Interviewer: A tyrosine on a beta strand marks our site on the target, a WGR domain-containing protein from Motiliproteus. The binder is a nanobody, numbered sequentially along its chain rather than by an antibody scheme.

The target sequence is: MLYRWRKNQQYFVAHLSQDLFGDWILTRSWGDSEKERSQCRHEVMPSHADALKRLAELRRRQQRKGFIEVNPLCG

The starting nanobody is: QVQLQESGGGLVQAGGSLRLSCKASGISVKKYMMTWYRQAPGKERELVALILPFGFTPTVDSVKGRFTISRDNVQNTVYLEMNNLKPEDTAVYYCNALSFKTDGDYWGQGTQVTVSS

Computed backbone of the complex, before any changes:
């Protein structure tokens, strides 16, 4: 599962995937497109259900912060 | 004037490999969210992989471990390495450059990838 947000020059990406051991990994990456640095954090989730809940909370938080979610079908 | 030009598509046997290229002009690929999309006949266009300005390169689950996106900032080109290709990977592949501002995005014309069984 992959979600992308933008606000002005700022971006935020959340990626949920399983690793080789079957653990659910939430990767968050954010930064500013005009600056030469970014942040990336990997978080091992206790379960798939906890990962989905965490993602839903993150999506609501980004919306409250005024980030616009990037739709894969937007041109 | 921004232009994106895809190349490298073609016909390949299942299990084979291809590398797609997206040559950009009028923008610096380093500063954009560069994305590969694909569209199979009768299906909606879907995201495949993206590369962020500073190196994060997530892929969708259906291509995880098989496709790798990369960028050459000197050649101003984005690549999609496709390995272990399957018939379901058959699609037109599009390069996209998303502005982080609200100016919209830029699309290439697409390159056909056909994977035979």
């Amino acid at each position: 599962m992959l979600y992308r947000w933008r606000k002005n020059q700022q971006y935020f990406v959340a990626h949920l995937s399983q690793d080789l051991f079957g653990d659910w990994i939430l990767t968050r990456s954010w930064g500013d497109s005009e600056k030469e640095r970014s942040q990336c954090r990997h978080e091992v989730m206790p379960s798939h259900a906890d990962a989905l809940k965490r993602l839903a909370e993150l999506r609501r938080r980004q919306q409250r912060k005024g980030f616009i979610e990037v739709n894969p079908l937007c041109g | 004037q921004v232009q994106l030009q895809e190349s490298g598509g073609g016909l390949v046997q299942a299990g084979g490999s291809l590398r797609l290229s997206c040559k950009a002009s009028g923008i610096s690929v380093k500063k954009y969210m560069m994305t590969w999309y694909r569209q199979a006949p009768g299906k909606e266009r879907e995201l495949v992989a993206l590369i962020l300005p500073f190196g994060f390169t997530p892929t969708v689950d259906s291509v995880k471990g098989r496709f790798t996106i990369s960028r050459d900032n000197v050649q101003n080109t984005v690549y999609l390495e496709m390995n272990n290709l399957k018939p379901e990977d058959t699609a037109v592949y599009y390069c996209n450059a998303l502005s982080f501002k609200t100016d919209g995005d830029y699309w290439g014309q697409g390159t056909q990838v056909t994977v035979s069984s």

Designer: However plausible they sound, the structures and binding effects here are all computed rather than measured.

Interviewer: Frankly, is threonine 59 to histidine, in the nanobody's CDR2, bad news for binding?

Designer: No, the prediction is neutral. Thr59 makes a backbone hydrogen bond to target His15, whereas the new histidine finds no lasting partner. Binder Val60 comes to rest against His15, which may compensate. The starting design remains the current lead.

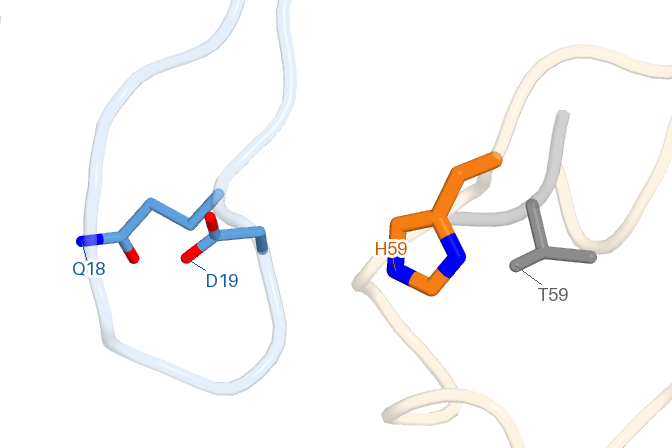
Threonine 59 to histidine near target Gln18 and Asp19, with the old binder overlaid on the new pose, the old side chain gray, the new one orange and target residues blue. Each close-up shows one of several predicted models, with close polar atoms joined by dashes; the description keeps to bonds found in a majority of the models.

Interviewer: Does binding rise after proline 58 to serine, in CDR2?

Designer: No, it is predicted to fall. Pro58 lies against target Leu2 and His15, and the mutant cannot be placed reliably on the target. Serine probably gives up both the ring's nonpolar surface and its restraint on the backbone.

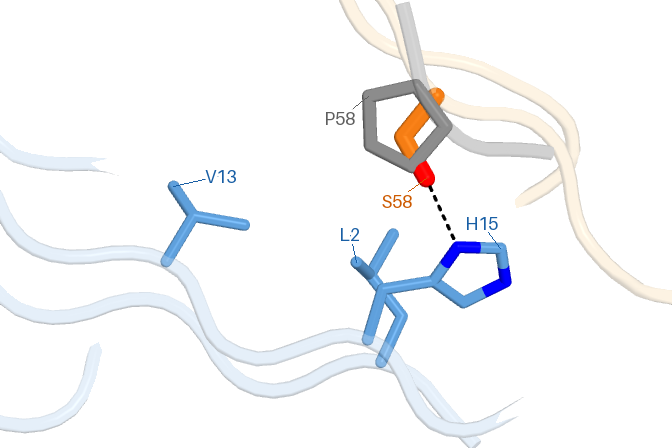
Proline 58 to serine, with target Leu2, Val13 and His15.

Interviewer: Would you keep or drop phenylalanine 100 to isoleucine, in CDR3?

Designer: Drop it; modelled binding suffers. Phe100 meets target Tyr11, the tyrosine you mention, and Ser33. The mutant's position is uncertain, but a branched chain may fit against tyrosine less well than a flat ring does.

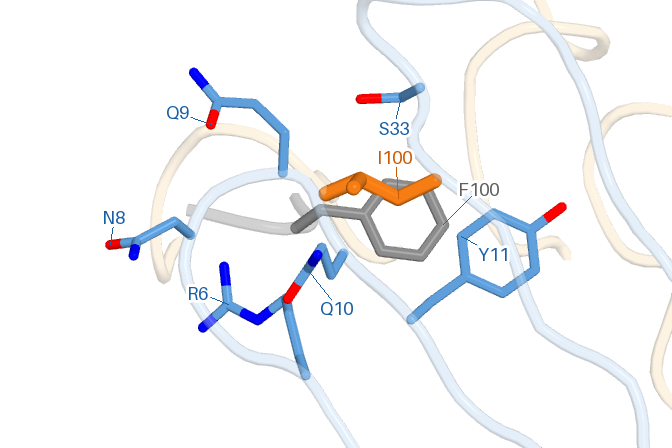
Phenylalanine 100 to isoleucine, with target Arg6, Tyr11 and Ser33.

Interviewer: Would you expect leucine 52 to tyrosine, in CDR2, to bind less well than the current lead?

Designer: Yes, weaker binding is expected. Leu52 nestles against target Tyr11 and Val13, and the mutant has no dependable binding geometry. Tyrosine may be too bulky for that patch.

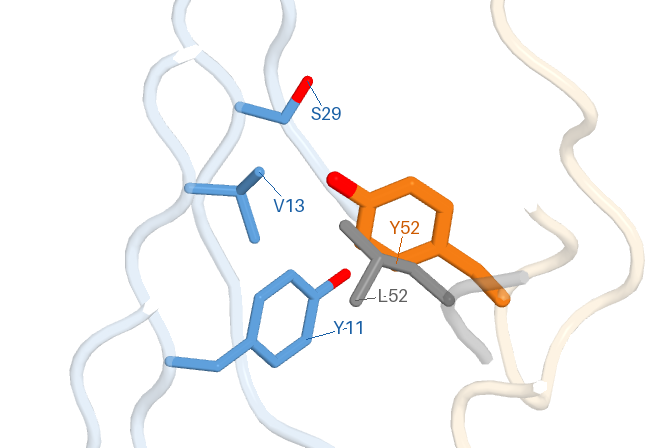
Leucine 52 to tyrosine, with target Tyr11, Val13 and Ser29.

Interviewer: Does serine 99 to arginine, in CDR3, help or hurt?

Designer: It hurts predicted binding. Ser99 only grazes target Arg6, and no clear arrangement emerges for the mutant. So faint a contact doesn't explain the result, though added bulk or positive charge could be unwelcome.

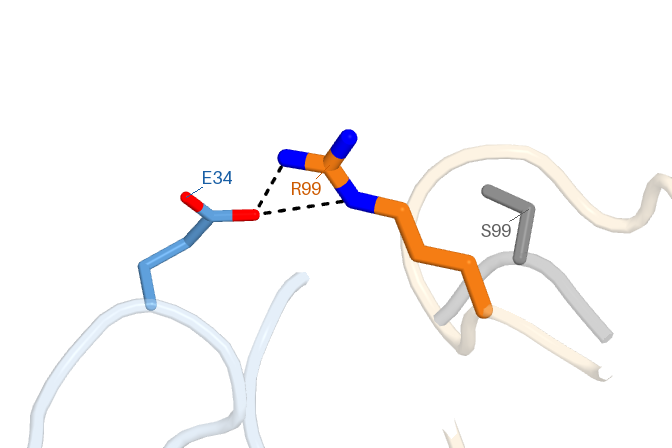
Serine 99 to arginine, with target Glu34.

Interviewer: Does phenylalanine 100 to aspartate strengthen or weaken the complex?

Designer: It weakens the computed complex and leaves its geometry unresolved. A short, charged group replaces the ring beside target Tyr11 and Ser33, probably covering less surface while being costly to take out of water.

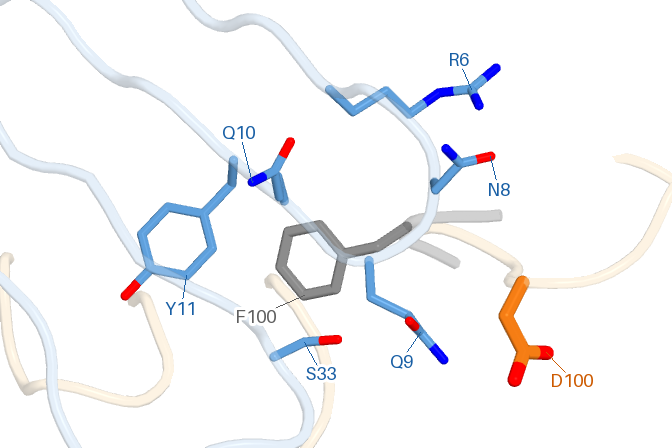
Phenylalanine 100 to aspartate, overlaid on the earlier pose, with target Arg6, Tyr11 and Ser33.

Interviewer: Is proline 58 to lysine bad news?

Designer: Yes, predicted binding suffers, and where the lysine would sit is unclear. Both a small polar residue and a long charged one fall short, suggesting that proline's compact, rigid ring suits target Leu2 and His15.

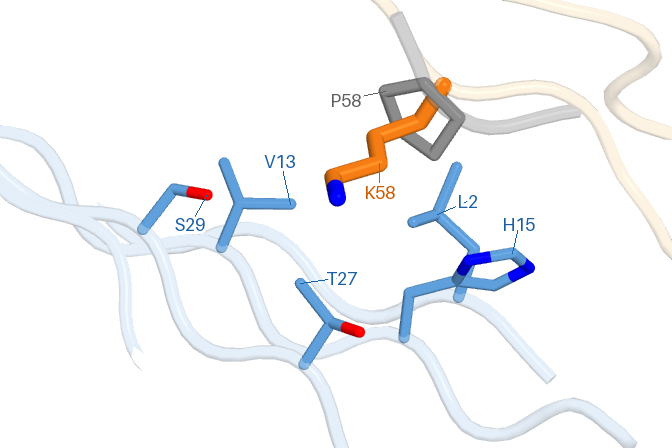
Proline 58 to lysine, with target Leu2, Val13 and His15.

Interviewer: Tell me whether binding rises after proline 53 to glycine, in CDR2.

Designer: No, it falls in the prediction. Pro53 touches target Tyr11, and the mutant settles into no convincing position. Glycine removes that side chain and may also loosen the loop.

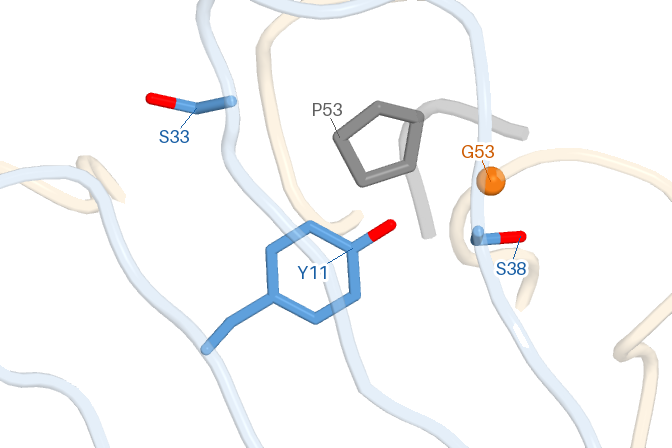
Proline 53 to glycine, with target Tyr11, Ser33 and Ser38.

Interviewer: Keep or drop the CDR2 pair of phenylalanine 54 to lysine and phenylalanine 56 to leucine?

Designer: Drop it; binding is expected to suffer. Phe54 lies against target Lys35 and Glu36, while Phe56 covers target Val13, Thr27 and Ser29. The mutant's contacts are uncertain. Lost aromatic surface may matter, but neither replacement can be blamed alone.

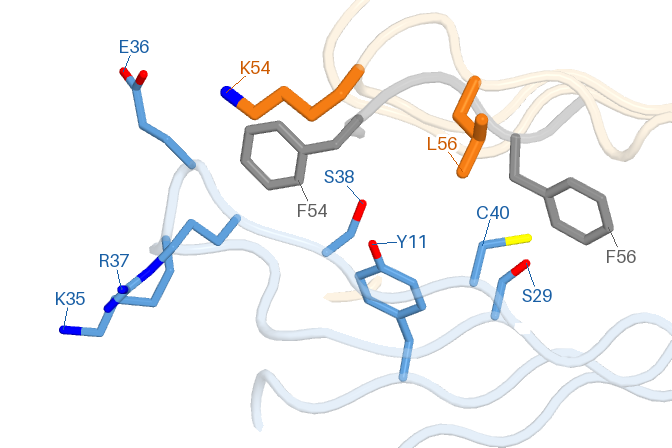
Phenylalanine 54 to lysine and phenylalanine 56 to leucine, with target Ser29, Lys35 and Glu36.

Interviewer: Would you anticipate weaker binding from phenylalanine 100 to valine?

Designer: Yes, that is the prediction, with no trustworthy placement for the mutant. Like isoleucine, valine is nonpolar and branched, so hydrophobicity alone seems insufficient beside target Tyr11 and Ser33.

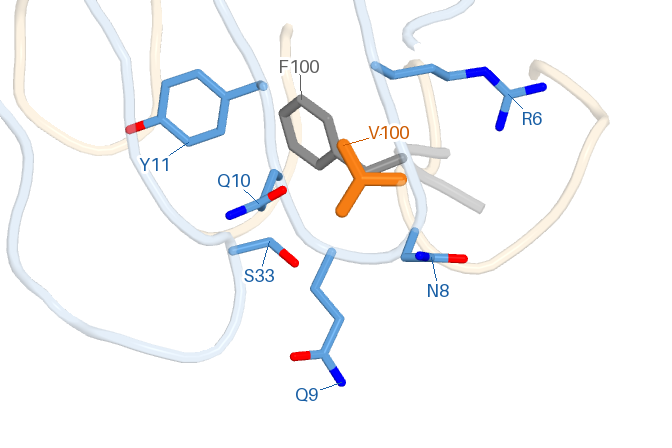
Phenylalanine 100 to valine, with target Arg6, Tyr11 and Ser33.

Interviewer: Does leucine 52 to histidine help or hurt?

Designer: It hurts modelled binding, and the new contacts cannot be assigned. Histidine and tyrosine both bring rigid rings with polar groups, so target Tyr11 and Val13 may prefer leucine's pliable hydrocarbon.

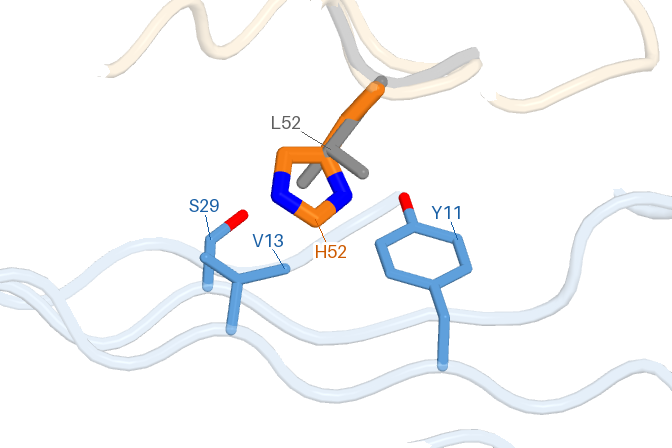
Leucine 52 to histidine, overlaid on the earlier pose, with target Tyr11, Val13 and Ser29.

Interviewer: Does aspartate 105 to asparagine, in CDR3, strengthen or weaken the complex?

Designer: It greatly strengthens the predicted complex. Asp105 merely brushes Cys74 and Gly75 at the target's end. Asn105 rests on target Pro72 and hydrogen-bonds to its backbone, plausibly because an amide can donate a hydrogen bond that a carboxylate cannot. Binder Asn96 and Leu98 also reach Pro72, and binder Tyr37 meets target Leu73. This mutant becomes the current lead.

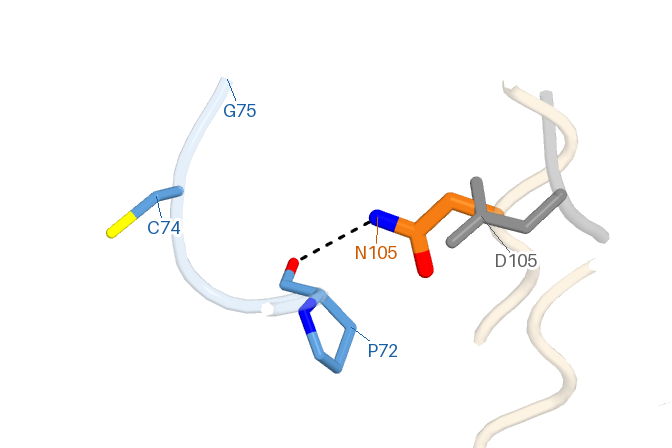
Aspartate 105 to asparagine, with target Pro72, Cys74 and Gly75.

Interviewer: Is phenylalanine 54 to histidine bad news?

Designer: No, good news: predicted binding rises. Phe54 touches target Lys35 and Glu36 and makes a backbone hydrogen bond to Ser38. His54 instead hydrogen-bonds to target Tyr11 and Ser29, lying against both and Ser38, so a polar ring seems to suit these neighbours. Binder Pro53 gains target Ser33, while binder Phe56 leaves target Val13. The current lead now carries His54 and Asn105.

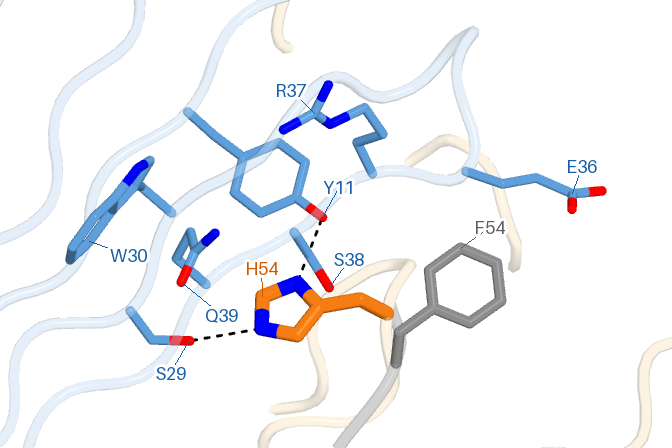
Phenylalanine 54 to histidine, with target Tyr11, Ser29 and Ser38.

Interviewer: Does binding rise after phenylalanine 56 to arginine, in CDR2, with leucine 98 to isoleucine, in CDR3?

Designer: No, it is predicted to fall sharply. Arg56 keeps target Cys40 but loses Thr27 and Ser29, while Ile98 retains leucine's partners, target Val70 and Pro72. Binder His54 gives up its backbone hydrogen bond to target Tyr11 and its bond to Ser29, engaging Lys35 and Glu36 instead. Binder Leu47 also loses target Leu2. The disturbance is widespread and can't be pinned on either replacement.

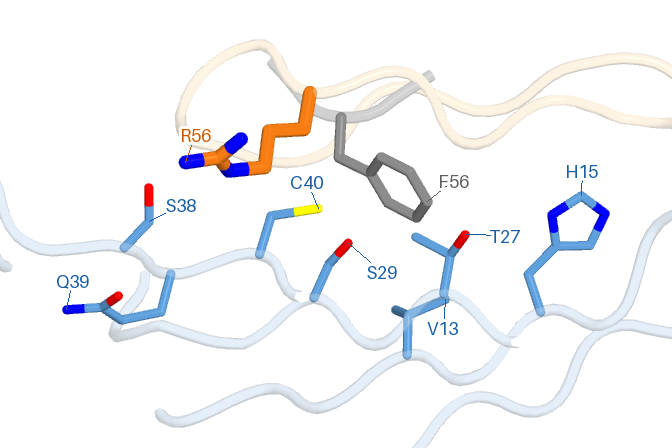
Phenylalanine 56 to arginine, with target Thr27, Ser29 and Cys40.

Interviewer: Would you keep or drop phenylalanine 100 to histidine?

Designer: Drop it; computed binding suffers badly. In the current lead Phe100 touches target Gln9, Tyr11 and Ser33, whereas the mutant has no well-defined fit. A smaller, more polar ring apparently cannot stand in for phenylalanine.

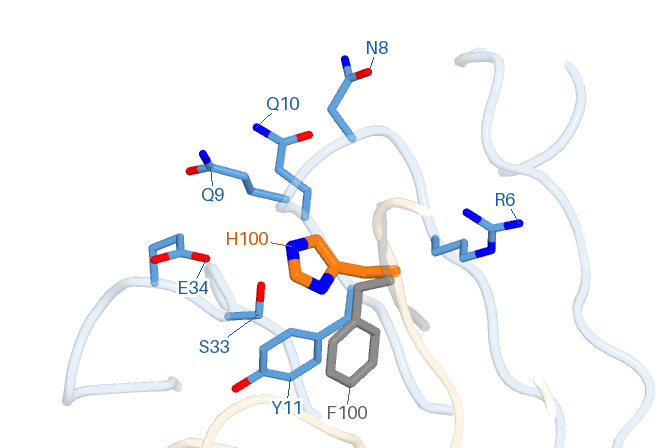
Phenylalanine 100 to histidine, with target Gln9, Tyr11 and Ser33.

Interviewer: Would you expect leucine 98 to proline with phenylalanine 100 to valine to bind less well?

Designer: Yes, much weaker binding is expected. Leu98 covers target Val70 and Pro72, Phe100 covers the patch around target Tyr11, and the mutant can't be positioned with confidence. Valine alone is unfavorable in the starting design. Proline might also distort CDR3, but its share is unknown.

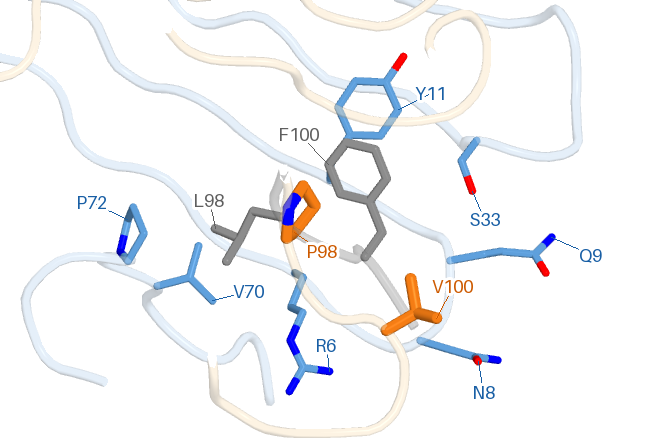
Leucine 98 to proline and phenylalanine 100 to valine, overlaid on the earlier pose, with target Tyr11, Val70 and Pro72.

Interviewer: Does leucine 50 to phenylalanine with phenylalanine 56 to arginine, both in CDR2, help or hurt?

Designer: It helps predicted binding, and the mutant becomes the current lead. Leu50 touches target Leu2 and Arg4, whereas Phe50 spans Leu2 and His15. Arg56 gives up target Thr27, Ser29 and Cys40 without finding a stable partner. The nanobody shifts, and its His54 leaves target Tyr11 for the loop at Ser33, Glu34 and Lys35. The larger ring at 50 may favor this seating, but neither replacement is tested alone.

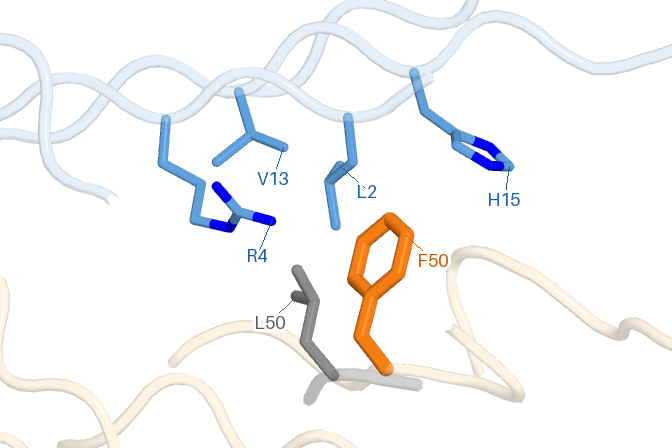
Leucine 50 to phenylalanine, with target Leu2, Arg4, Val13 and His15.

Interviewer: Does asparagine 96 to serine, in CDR3, strengthen or weaken the complex?

Designer: It greatly weakens the modelled complex. Asn96 rests on target Pro72, a contact the shorter serine doesn't hold. Binder Leu98 trades Pro72 for target Val70, binder Phe100 loses Val70, and binder Lys101 loses its salt bridge to target Glu34, although binder Asp103 gains contact with target Arg6. Asn96 may help seat the whole loop, and it stays.

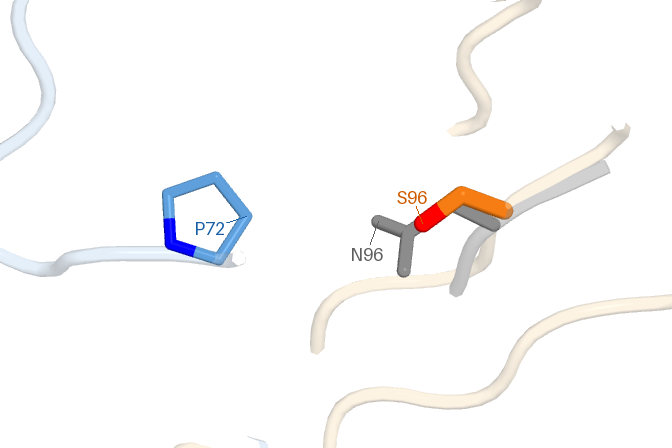
Asparagine 96 to serine, with target Pro72.

Interviewer: Which design comes out best overall?

Designer: The one combining aspartate 105 to asparagine, phenylalanine 54 to histidine, leucine 50 to phenylalanine and phenylalanine 56 to arginine. It is predicted to bind far better than the start, with a confidently modelled interface.

Its sequence is: QVQLQESGGGLVQAGGSLRLSCKASGISVKKYMMTWYRQAPGKERELVAFILPHGRTPTVDSVKGRFTISRDNVQNTVYLEMNNLKPEDTAVYYCNALSFKTDGNYWGQGTQVTVSS

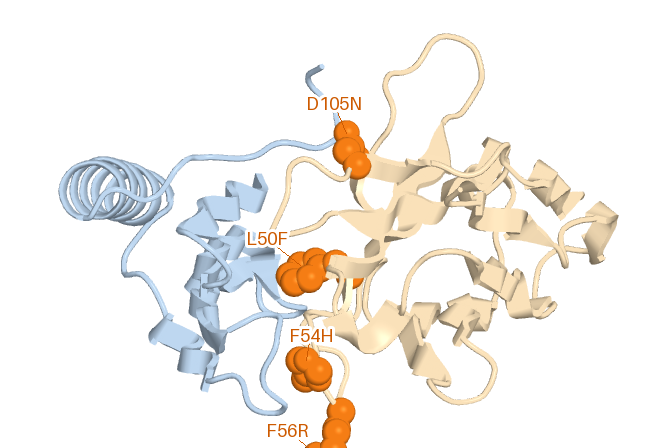
The whole final complex, with the target pale blue, the binder pale orange and side chains that differ from the start as orange spheres.

Interviewer: So what does this target want from a binder?

Designer: The predictions favor enclosing target Pro72 and Leu73. On the binder, that means a neutral hydrogen-bond donor at 105, supported by Asn96, Leu98 and framework residues Tyr37, Arg45 and Trp107. Around target Tyr11 they favor nonpolar side chains of particular shapes: the binder's Leu52, Pro53 and Phe100.

Polar partners suit the target's charged patches. Binder His54 hydrogen-bonds to the backbone of target Ser33 and Lys35, binder Lys31 and Lys101 pair with target Glu34, and binder Asp103 pairs with target Arg6, though no mutant tests those salt bridges directly. Binder Phe50 covers target Leu2 and His15, with a benefit seen only alongside Arg56.

In the binder, the predictions argue against smaller or more polar residues at 100, polar rings at 52, giving up proline at 53 or 58, arginine at 99, serine at 96, and pairing Lys54 with Leu56 or Arg56 with Ile98.